Scientist: The target is subunit IIA of a PTS sugar transporter from Mycoplasmopsis pullorum, and the binder is an 88-residue minibinder.

Target sequence: MVNLRKLVHADSIFLNVDVSDYQDALSFIAQKFYEKGYVEDSERFFKALMYREDVMSTALSGGIALPHGISSTVLKPTLGIFILNTGVDWNALDDQPVNVIFALALNKEDRDLQIDALQELALCSLDNNFLNDLLAAKSADDVLNIFDEIDEKVIF

Starting binder: QLSATEKMKRAMIKENKKMAKKIMKPPRENRTEEETEEEIEQKEVAATALVMKMLQRLVMIIKKFEDDDDDDDDDERRRRRRRRRRRQ

Here is the predicted structure of the unmutated complex.
Amino acid sequence: MVNLRKLVHADSIFLNVDVSDYQDALSFIAQKFYEKGYVEDSERFFKALMYREDVMSTALSGGIALPHGISSTVLKPTLGIFILNTGVDWNALDDQPVNVIFALALNKEDRDLQIDALQELALCSLDNNFLNDLLAAKSADDVLNIFDEIDEKVIF
Amino acid sequence: QLSATEKMKRAMIKENKKMAKKIMKPPRENRTEEETEEEIEQKEVAATALVMKMLQRLVMIIKKFEDDDDDDDDDERRRRRRRRRRRQ
């Protein structure tokens, strides 16, 4: 339904990331989105991510987290992909550490996209090939190709 | 042809979309006053948290079904050996 590939940019993909805990990860995400021009205020976006996370963990089973925030500071709808060198605790229901982060930055005008994107990412997480390919990715191009293949498979 | 797993994923998507539309609509009692940006963000956070809770539970359920399904169906070598003997 939603085309995740349109939300992913070459500059929104971060491999070999080192963070010490999930709060550090959210701070890193907000800083990177600010540096790349996706959000106009790193501190405000970080607070939006933290506020959402404090209500209920965004971790899914299988080592994935979906931190997200709707904020007026978002300049461009963005799905960021962060592949961690070492998994971090994210209070997942299966108690597994998170190794892959799908971070969503959307403004209020795109709120319908957020629900659809979260649903599509959750469905992708059920495909072990998808997750294994992401963990094995060595470049931003590898990740972009993985998302291109998702579009080709969704034919009904 | 859709597998049982694919039918379950489609049903999950359809049900989540219905629930998400309900959750994301502004409450009626707040439509007569202009809400602050912070109040709007708080309502959206609460709605997406409920959607995530449903997704977490559905992902756990589907992974459990696929583990049971994989025990029965995902031995491709077993199925290929059986098909060679039966020519089916």

What is the site like?

Colleague: It combines helices, loops and a short stretch of strand. The binder's second helix runs past the target's His68 and the loop around Leu60, while its first helix lies beside the target's Ile115, Gln119 and Leu123. All structures and outcomes here are computed, and none is confirmed by experiment.

Scientist: Take Gln56Ile, in the binder's second helix. Is it a predicted gain, loss or neutral for binding?

Colleague: A loss. Gln56 hydrogen-bonds to the backbone of the target's Ser57 and Ala59. Isoleucine touches Leu60 instead, but its side chain cannot make those bonds, which probably explains the cost. The starting sequence remains our working design.

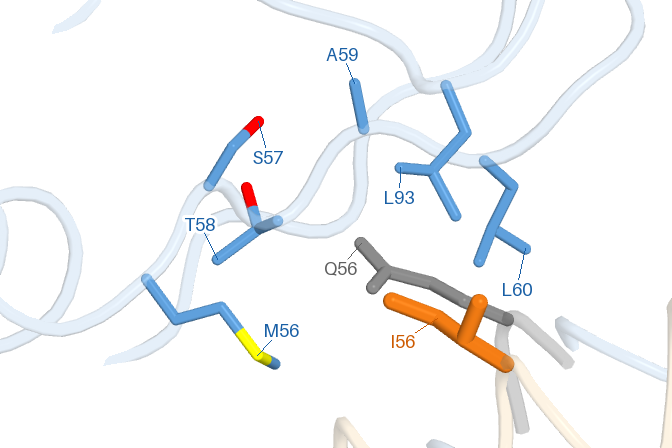
Gln56Ile near the target's Ser57, Ala59 and Leu60, with the old side chain gray, the new one orange and target residues blue. In every panel, a dashed line is a polar contact in that particular model; only those that persist from model to model count as bonds in the text.

Scientist: With Ile62Phe, further along that helix, would the modelled complex be more or less stable?

Colleague: About equally stable. Both side chains rest against the target's Leu126, and the ring finds no new partner. Ile62 stays.

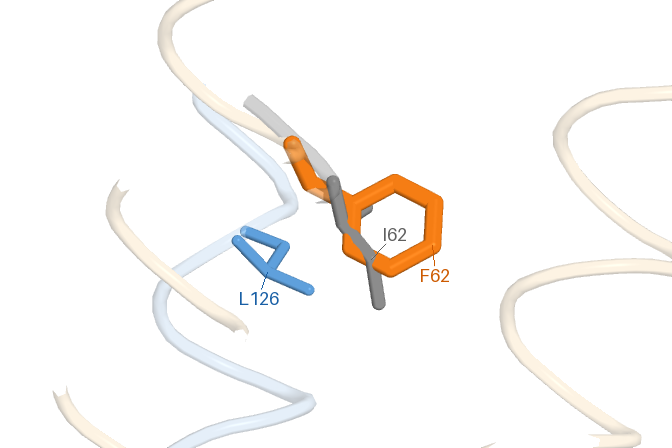
Ile62Phe beside the target's Leu126.

Scientist: Any predicted binding penalty from Thr48Phe, in the middle of that helix?

Colleague: Yes, a penalty, so it is dropped. Thr48 hydrogen-bonds to the target's Arg52 and His68. Phenylalanine reaches further, to Ile70, Arg111 and Ile115, but lacks the hydroxyl. Here the polar bonds seem worth more than broader contact.

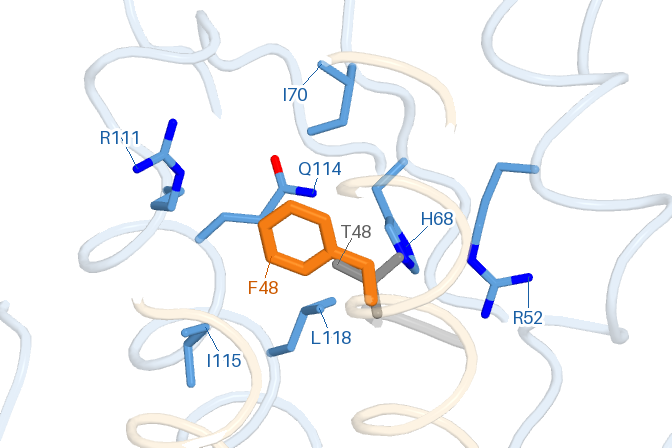
Thr48Phe among the target's Arg52, His68, Ile70 and Gln114.

Scientist: How do the predictions label Glu44Asp, a helical turn earlier?

Colleague: Neutral. The shorter acid keeps the salt bridge to the target's Arg111 and gives up contact with Ile70, at no evident cost. The working design is unchanged.

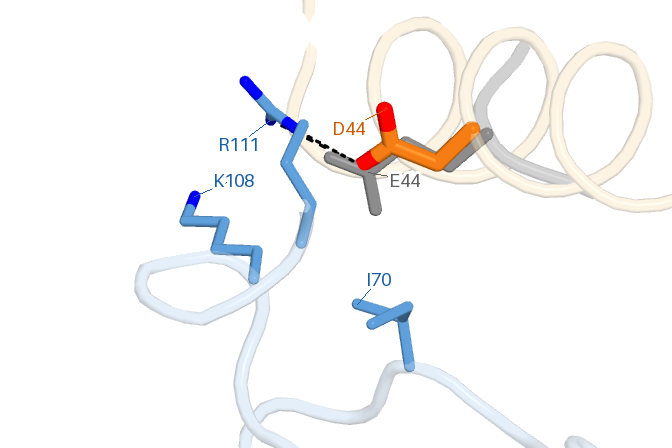
Glu44Asp near the target's Ile70 and Arg111.

Scientist: If Val45Met and Gln56Glu went in together, would the complex be more or less stable?

Colleague: Less stable, by prediction, and neither is kept. Val45 sits against the target's Tyr51, Arg52 and Val55. Methionine is longer, and glutamate lacks the amide hydrogens Gln56 can donate to the target's backbone. Either might hurt, but the variant cannot be placed reliably, so its contacts are unknown.

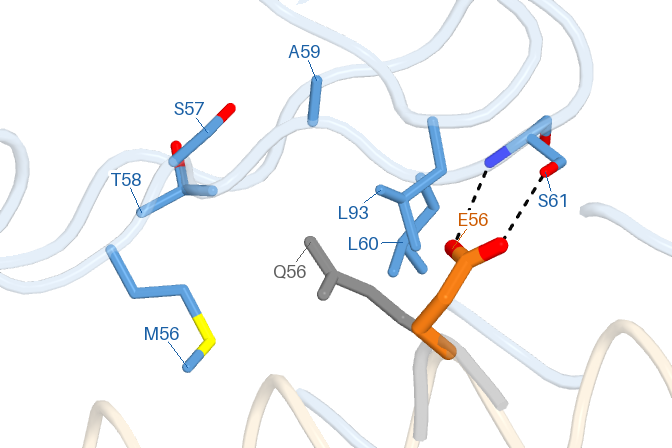
Gln56Glu by the target's Ser57, Ala59 and Leu93.

Scientist: Is a binding penalty expected from Met52Gln, also in the second helix?

Colleague: Yes, so Met52 stays. It nestles among the target's Thr58, Leu60, Leu66 and His68. A polar amide plausibly suits that largely hydrophobic pocket less well, though this variant's position on the target is uncertain too.

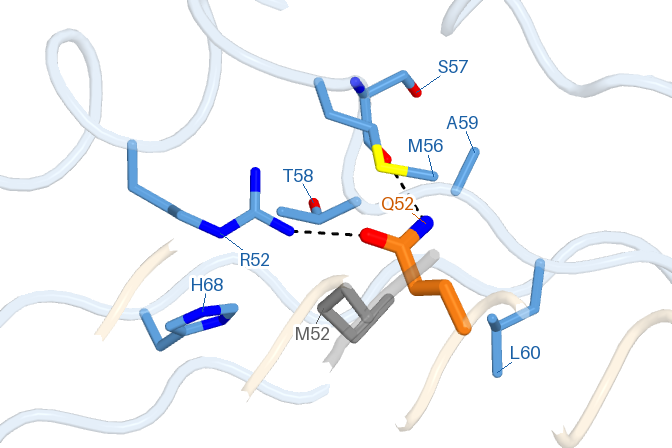
Met52Gln near the target's Thr58, Leu60 and His68.

Scientist: Glu44Met with Lys63Arg: gain, loss or neutral?

Colleague: A predicted gain, and both enter the working design. Met44 loses the salt bridge but still lies against the target's Ile70 and Arg111. Lys63 touched the target's Ser61 and Leu126, whereas Arg63 hydrogen-bonds to the backbone of Ser61 and Ser125. Arginine's branched tip is well suited to bridging carbonyls, but this round cannot divide the credit between the replacements.

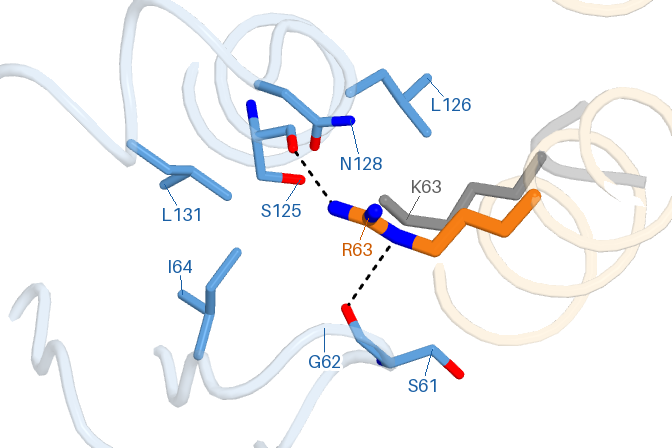
Lys63Arg among the target's Ser61, Ser125 and Leu126.

Scientist: Would Ile13Leu, in the first helix, make the modelled complex more or less stable?

Colleague: About equally stable. Either hydrophobic isomer covers the target's Gln119 and Leu123. A salt bridge appears between the binder's Lys21 and the target's Asp112 without apparent benefit, and Ile13 stays.

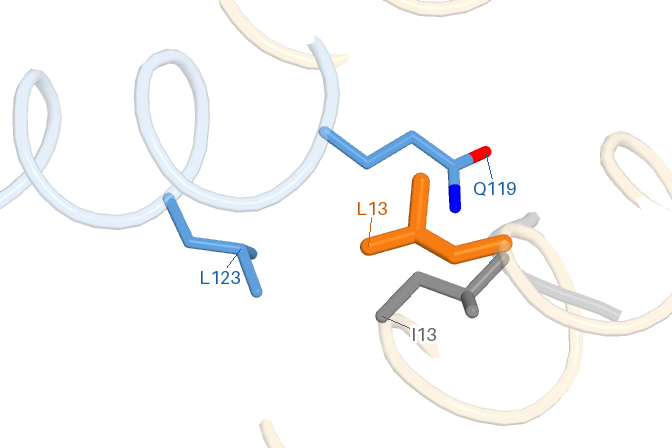
Ile13Leu against the target's Gln119 and Leu123.

Scientist: Any penalty from Arg63Gln?

Colleague: Yes, a large predicted penalty. The backbone bonds to the target's Ser61 and Ser125 vanish, and the shorter, uncharged glutamine finds no lasting partner. Some first-helix contacts go as well. That suggests Arg63 is an anchor, and it is retained.

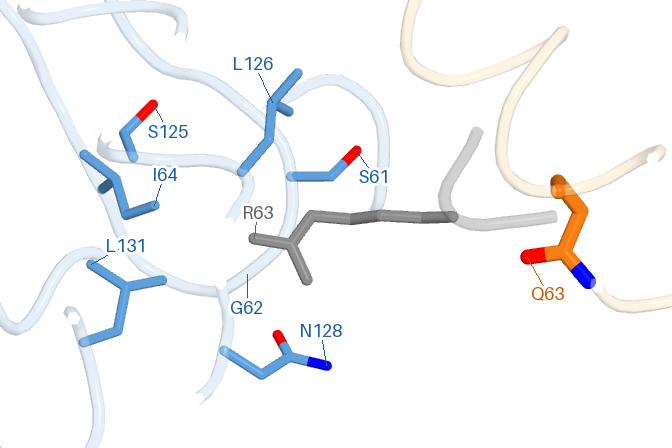
Arg63Gln near the target's Ser61 and Ser125.

Scientist: What label goes on Gln56Tyr with Leu58Lys, both in the second helix?

Colleague: A predicted loss, so neither is adopted. Tyr56 trades glutamine's bonds for one to the backbone of the target's Thr58, and touches Leu60, Leu66 and Leu93. Leu58 only grazed the target's Leu123, and Lys58 has no consistent contact. Either replacement could be responsible.

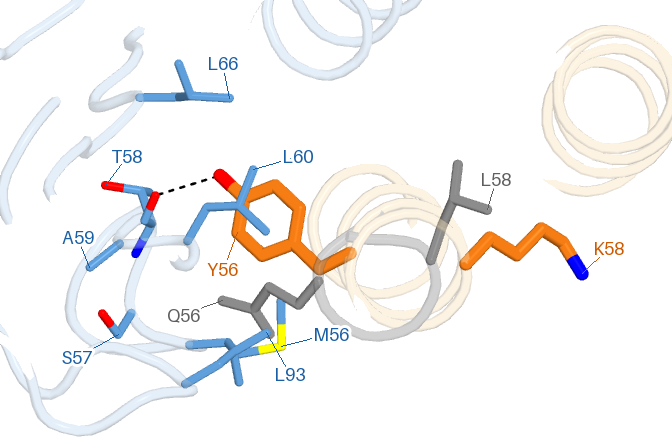
Gln56Tyr and Leu58Lys, with the target's Thr58, Leu60, Leu66 and Leu93.

Scientist: And with Val45Leu, is the complex expected to be more or less stable?

Colleague: About the same. Leucine keeps the target's Tyr51 and Arg52 and reaches Val55, while the binder's Thr48 loses its bond to His68. A slightly larger hydrophobe seems tolerated, but Val45 stays.

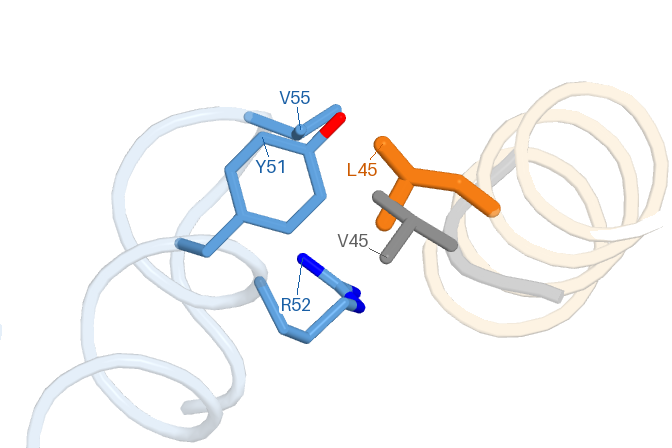
Val45Leu against the target's Tyr51, Arg52 and Val55.

Scientist: Does Asn16Ser, in the first helix, carry a binding penalty?

Colleague: None; it's a predicted bonus, and it joins the working design. Both residues hydrogen-bond to the target's Gln119, but with serine the backbone of the binder's Ile13 does too. Arg63 also gains a bond to the target's Asn128. The smaller side chain may let the helix settle more snugly.

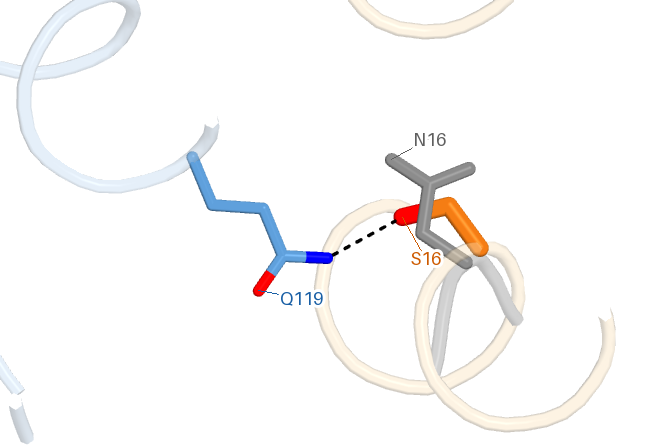
Asn16Ser beside the target's Gln119.

Scientist: Is Ile13Arg a gain, a loss or neutral?

Colleague: A large predicted loss, so it is discarded. Arginine preserves the contacts with the target's Gln119 and Leu123 and even adds a salt bridge to Glu120, so local contacts don't explain it. Further away, the binder's Arg63 loses its bond to the target's Ser61. Since leucine was tolerated, position 13 probably prefers a hydrophobe.

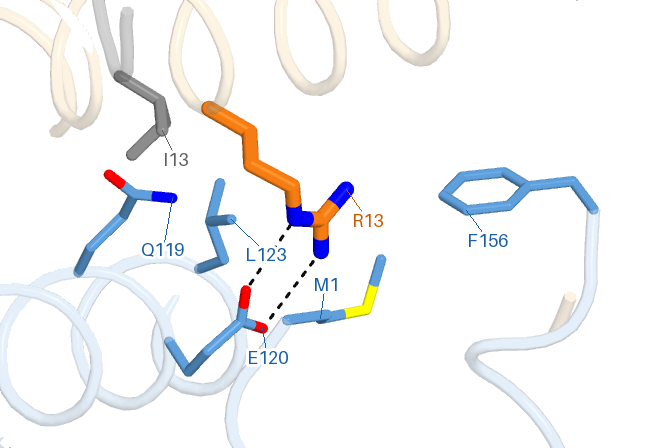
Ile13Arg among the target's Gln119, Glu120 and Leu123.

Scientist: If Glu41Asp and Val45Ser went into the second helix, what would happen to the modelled complex?

Colleague: It would be much less stable, and both are set aside. Glu41 only brushed the target's Ile70, while Asp41 forms a salt bridge with the target's Arg44 and bonds to Ser71 and Ser72. Ser45 bonds to the backbone of Ile70 but abandons Tyr51, Arg52 and Val55. Losing that packing is a plausible cause, though the replacements aren't separated.

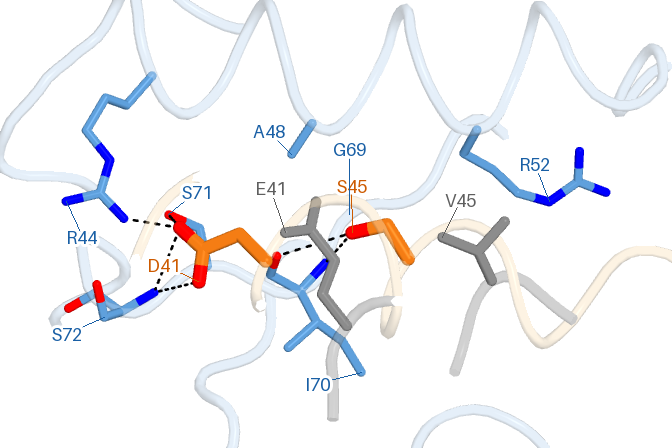
Glu41Asp and Val45Ser near the target's Arg44, Arg52, Ile70, Ser71 and Ser72.

Scientist: Any predicted penalty from Leu58Asn?

Colleague: Yes, and Leu58 stays. Leucine hardly reaches the target's Leu123 and asparagine holds on to nothing, so direct contacts say little. Leucine may support the binder's own fold, which would also fit the earlier variant containing Lys58.

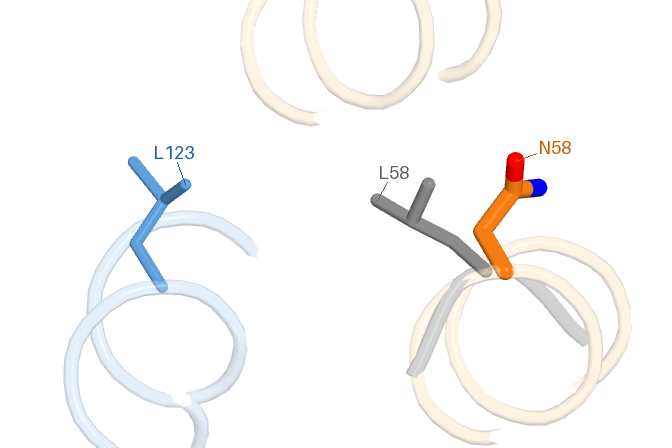
Leu58Asn near the target's Leu123.

Scientist: How would you label Thr48Ser?

Colleague: A predicted gain, and it goes into the working design. Serine keeps the hydrogen bonds to the target's Arg52 and His68 while shedding a methyl group and the Leu118 contact. Nearby, the binder's Met44 gains contact with the target's Lys108 and a backbone bond to Gln114. Together with the phenylalanine result, this suggests a tight spot suited to a small hydroxyl-bearing residue.

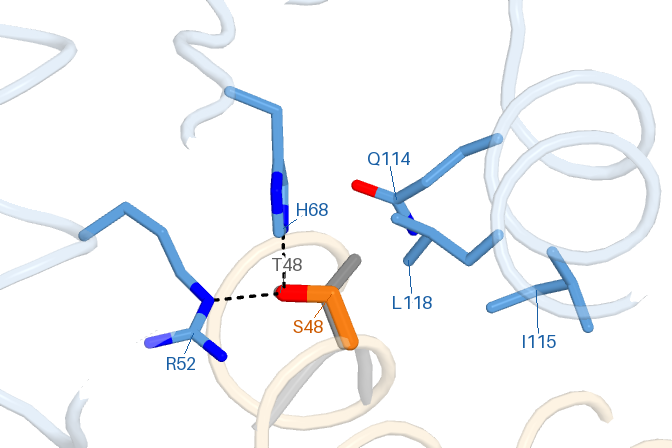
Thr48Ser among the target's Arg52, His68, Gln114 and Leu118.

Scientist: With Ala47Phe next door, is the complex more or less stable?

Colleague: Far less stable, in the prediction, so Ala47 stays. Like alanine, the ring merely skims the target's Ile115. Meanwhile the binder's Ile13 loses its hold on the target's Gln119, and Lys9 its contact with Leu123. The added bulk may displace the first helix.

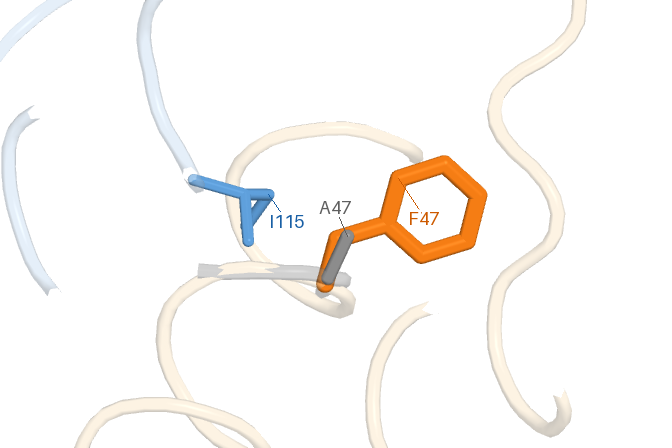
Ala47Phe beside the target's Ile115.

Scientist: Is any binding penalty expected from Glu41Val?

Colleague: None, and no bonus either. Both side chains lean on the target's Ile70, so the charge appears dispensable. Glu41 is kept.

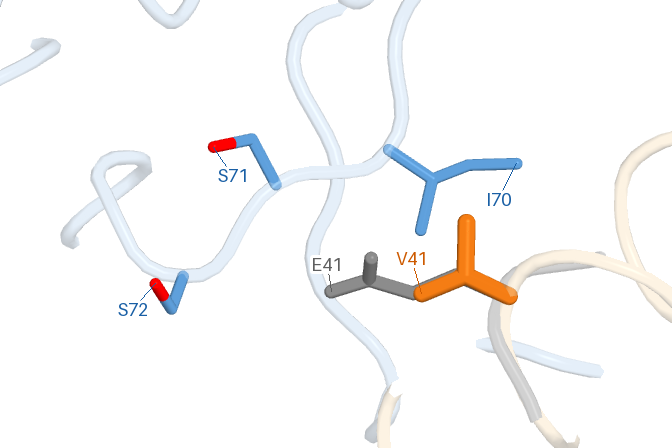
Glu41Val near the target's Ile70, Ser71 and Ser72.

Scientist: Which design comes out best overall?

Colleague: The one carrying Asn16Ser, Glu44Met, Thr48Ser and Lys63Arg. Its predicted binding is far better than the starting design's, and its interface is modelled with confidence.

Final sequence: QLSATEKMKRAMIKESKKMAKKIMKPPRENRTEEETEEEIEQKMVAASALVMKMLQRLVMIIRKFEDDDDDDDDDERRRRRRRRRRRQ

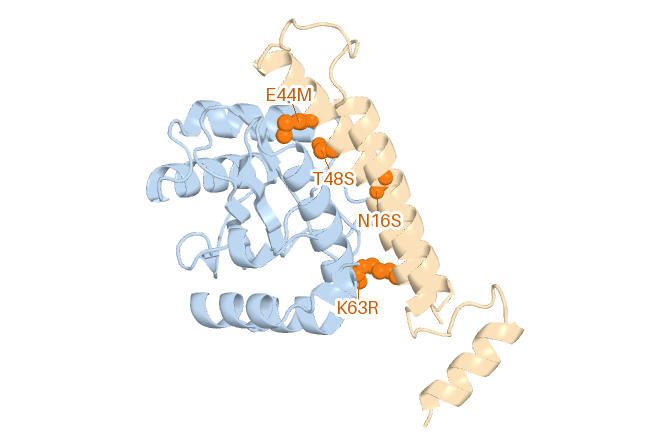
The whole final complex, with the target pale blue, the binder pale orange and side chains that differ from the start as orange spheres.

Scientist: So what does this target want from a binder?

Colleague: The predictions favor a second helix that combines well-placed hydrogen bonds with hydrophobic packing. Its polar anchors are a small hydroxyl at 48 for the target's Arg52 and His68, glutamine at 56 for the backbone of Ser57 and Ala59, and arginine at 63 for the backbone of Ser61 and Ser125. Between and beside them, the predictions favor methionine at 52 near the target's Leu60 and Leu66, and valine or leucine at 45 against Tyr51. Methionine fits at 44, although its benefit was seen only alongside Arg63. On the first helix, isoleucine or leucine at 13 and serine at 16 suit the target's Gln119 and Leu123.

The predictions argue against aromatic bulk at binder positions 47 and 48, polar replacements at 52 and 58, arginine at 13, and giving up the backbone bonds made by 56 and 63. Positions 41 and 62 look more forgiving. An extra salt bridge or a wider contact surface does not by itself improve predicted binding at this site.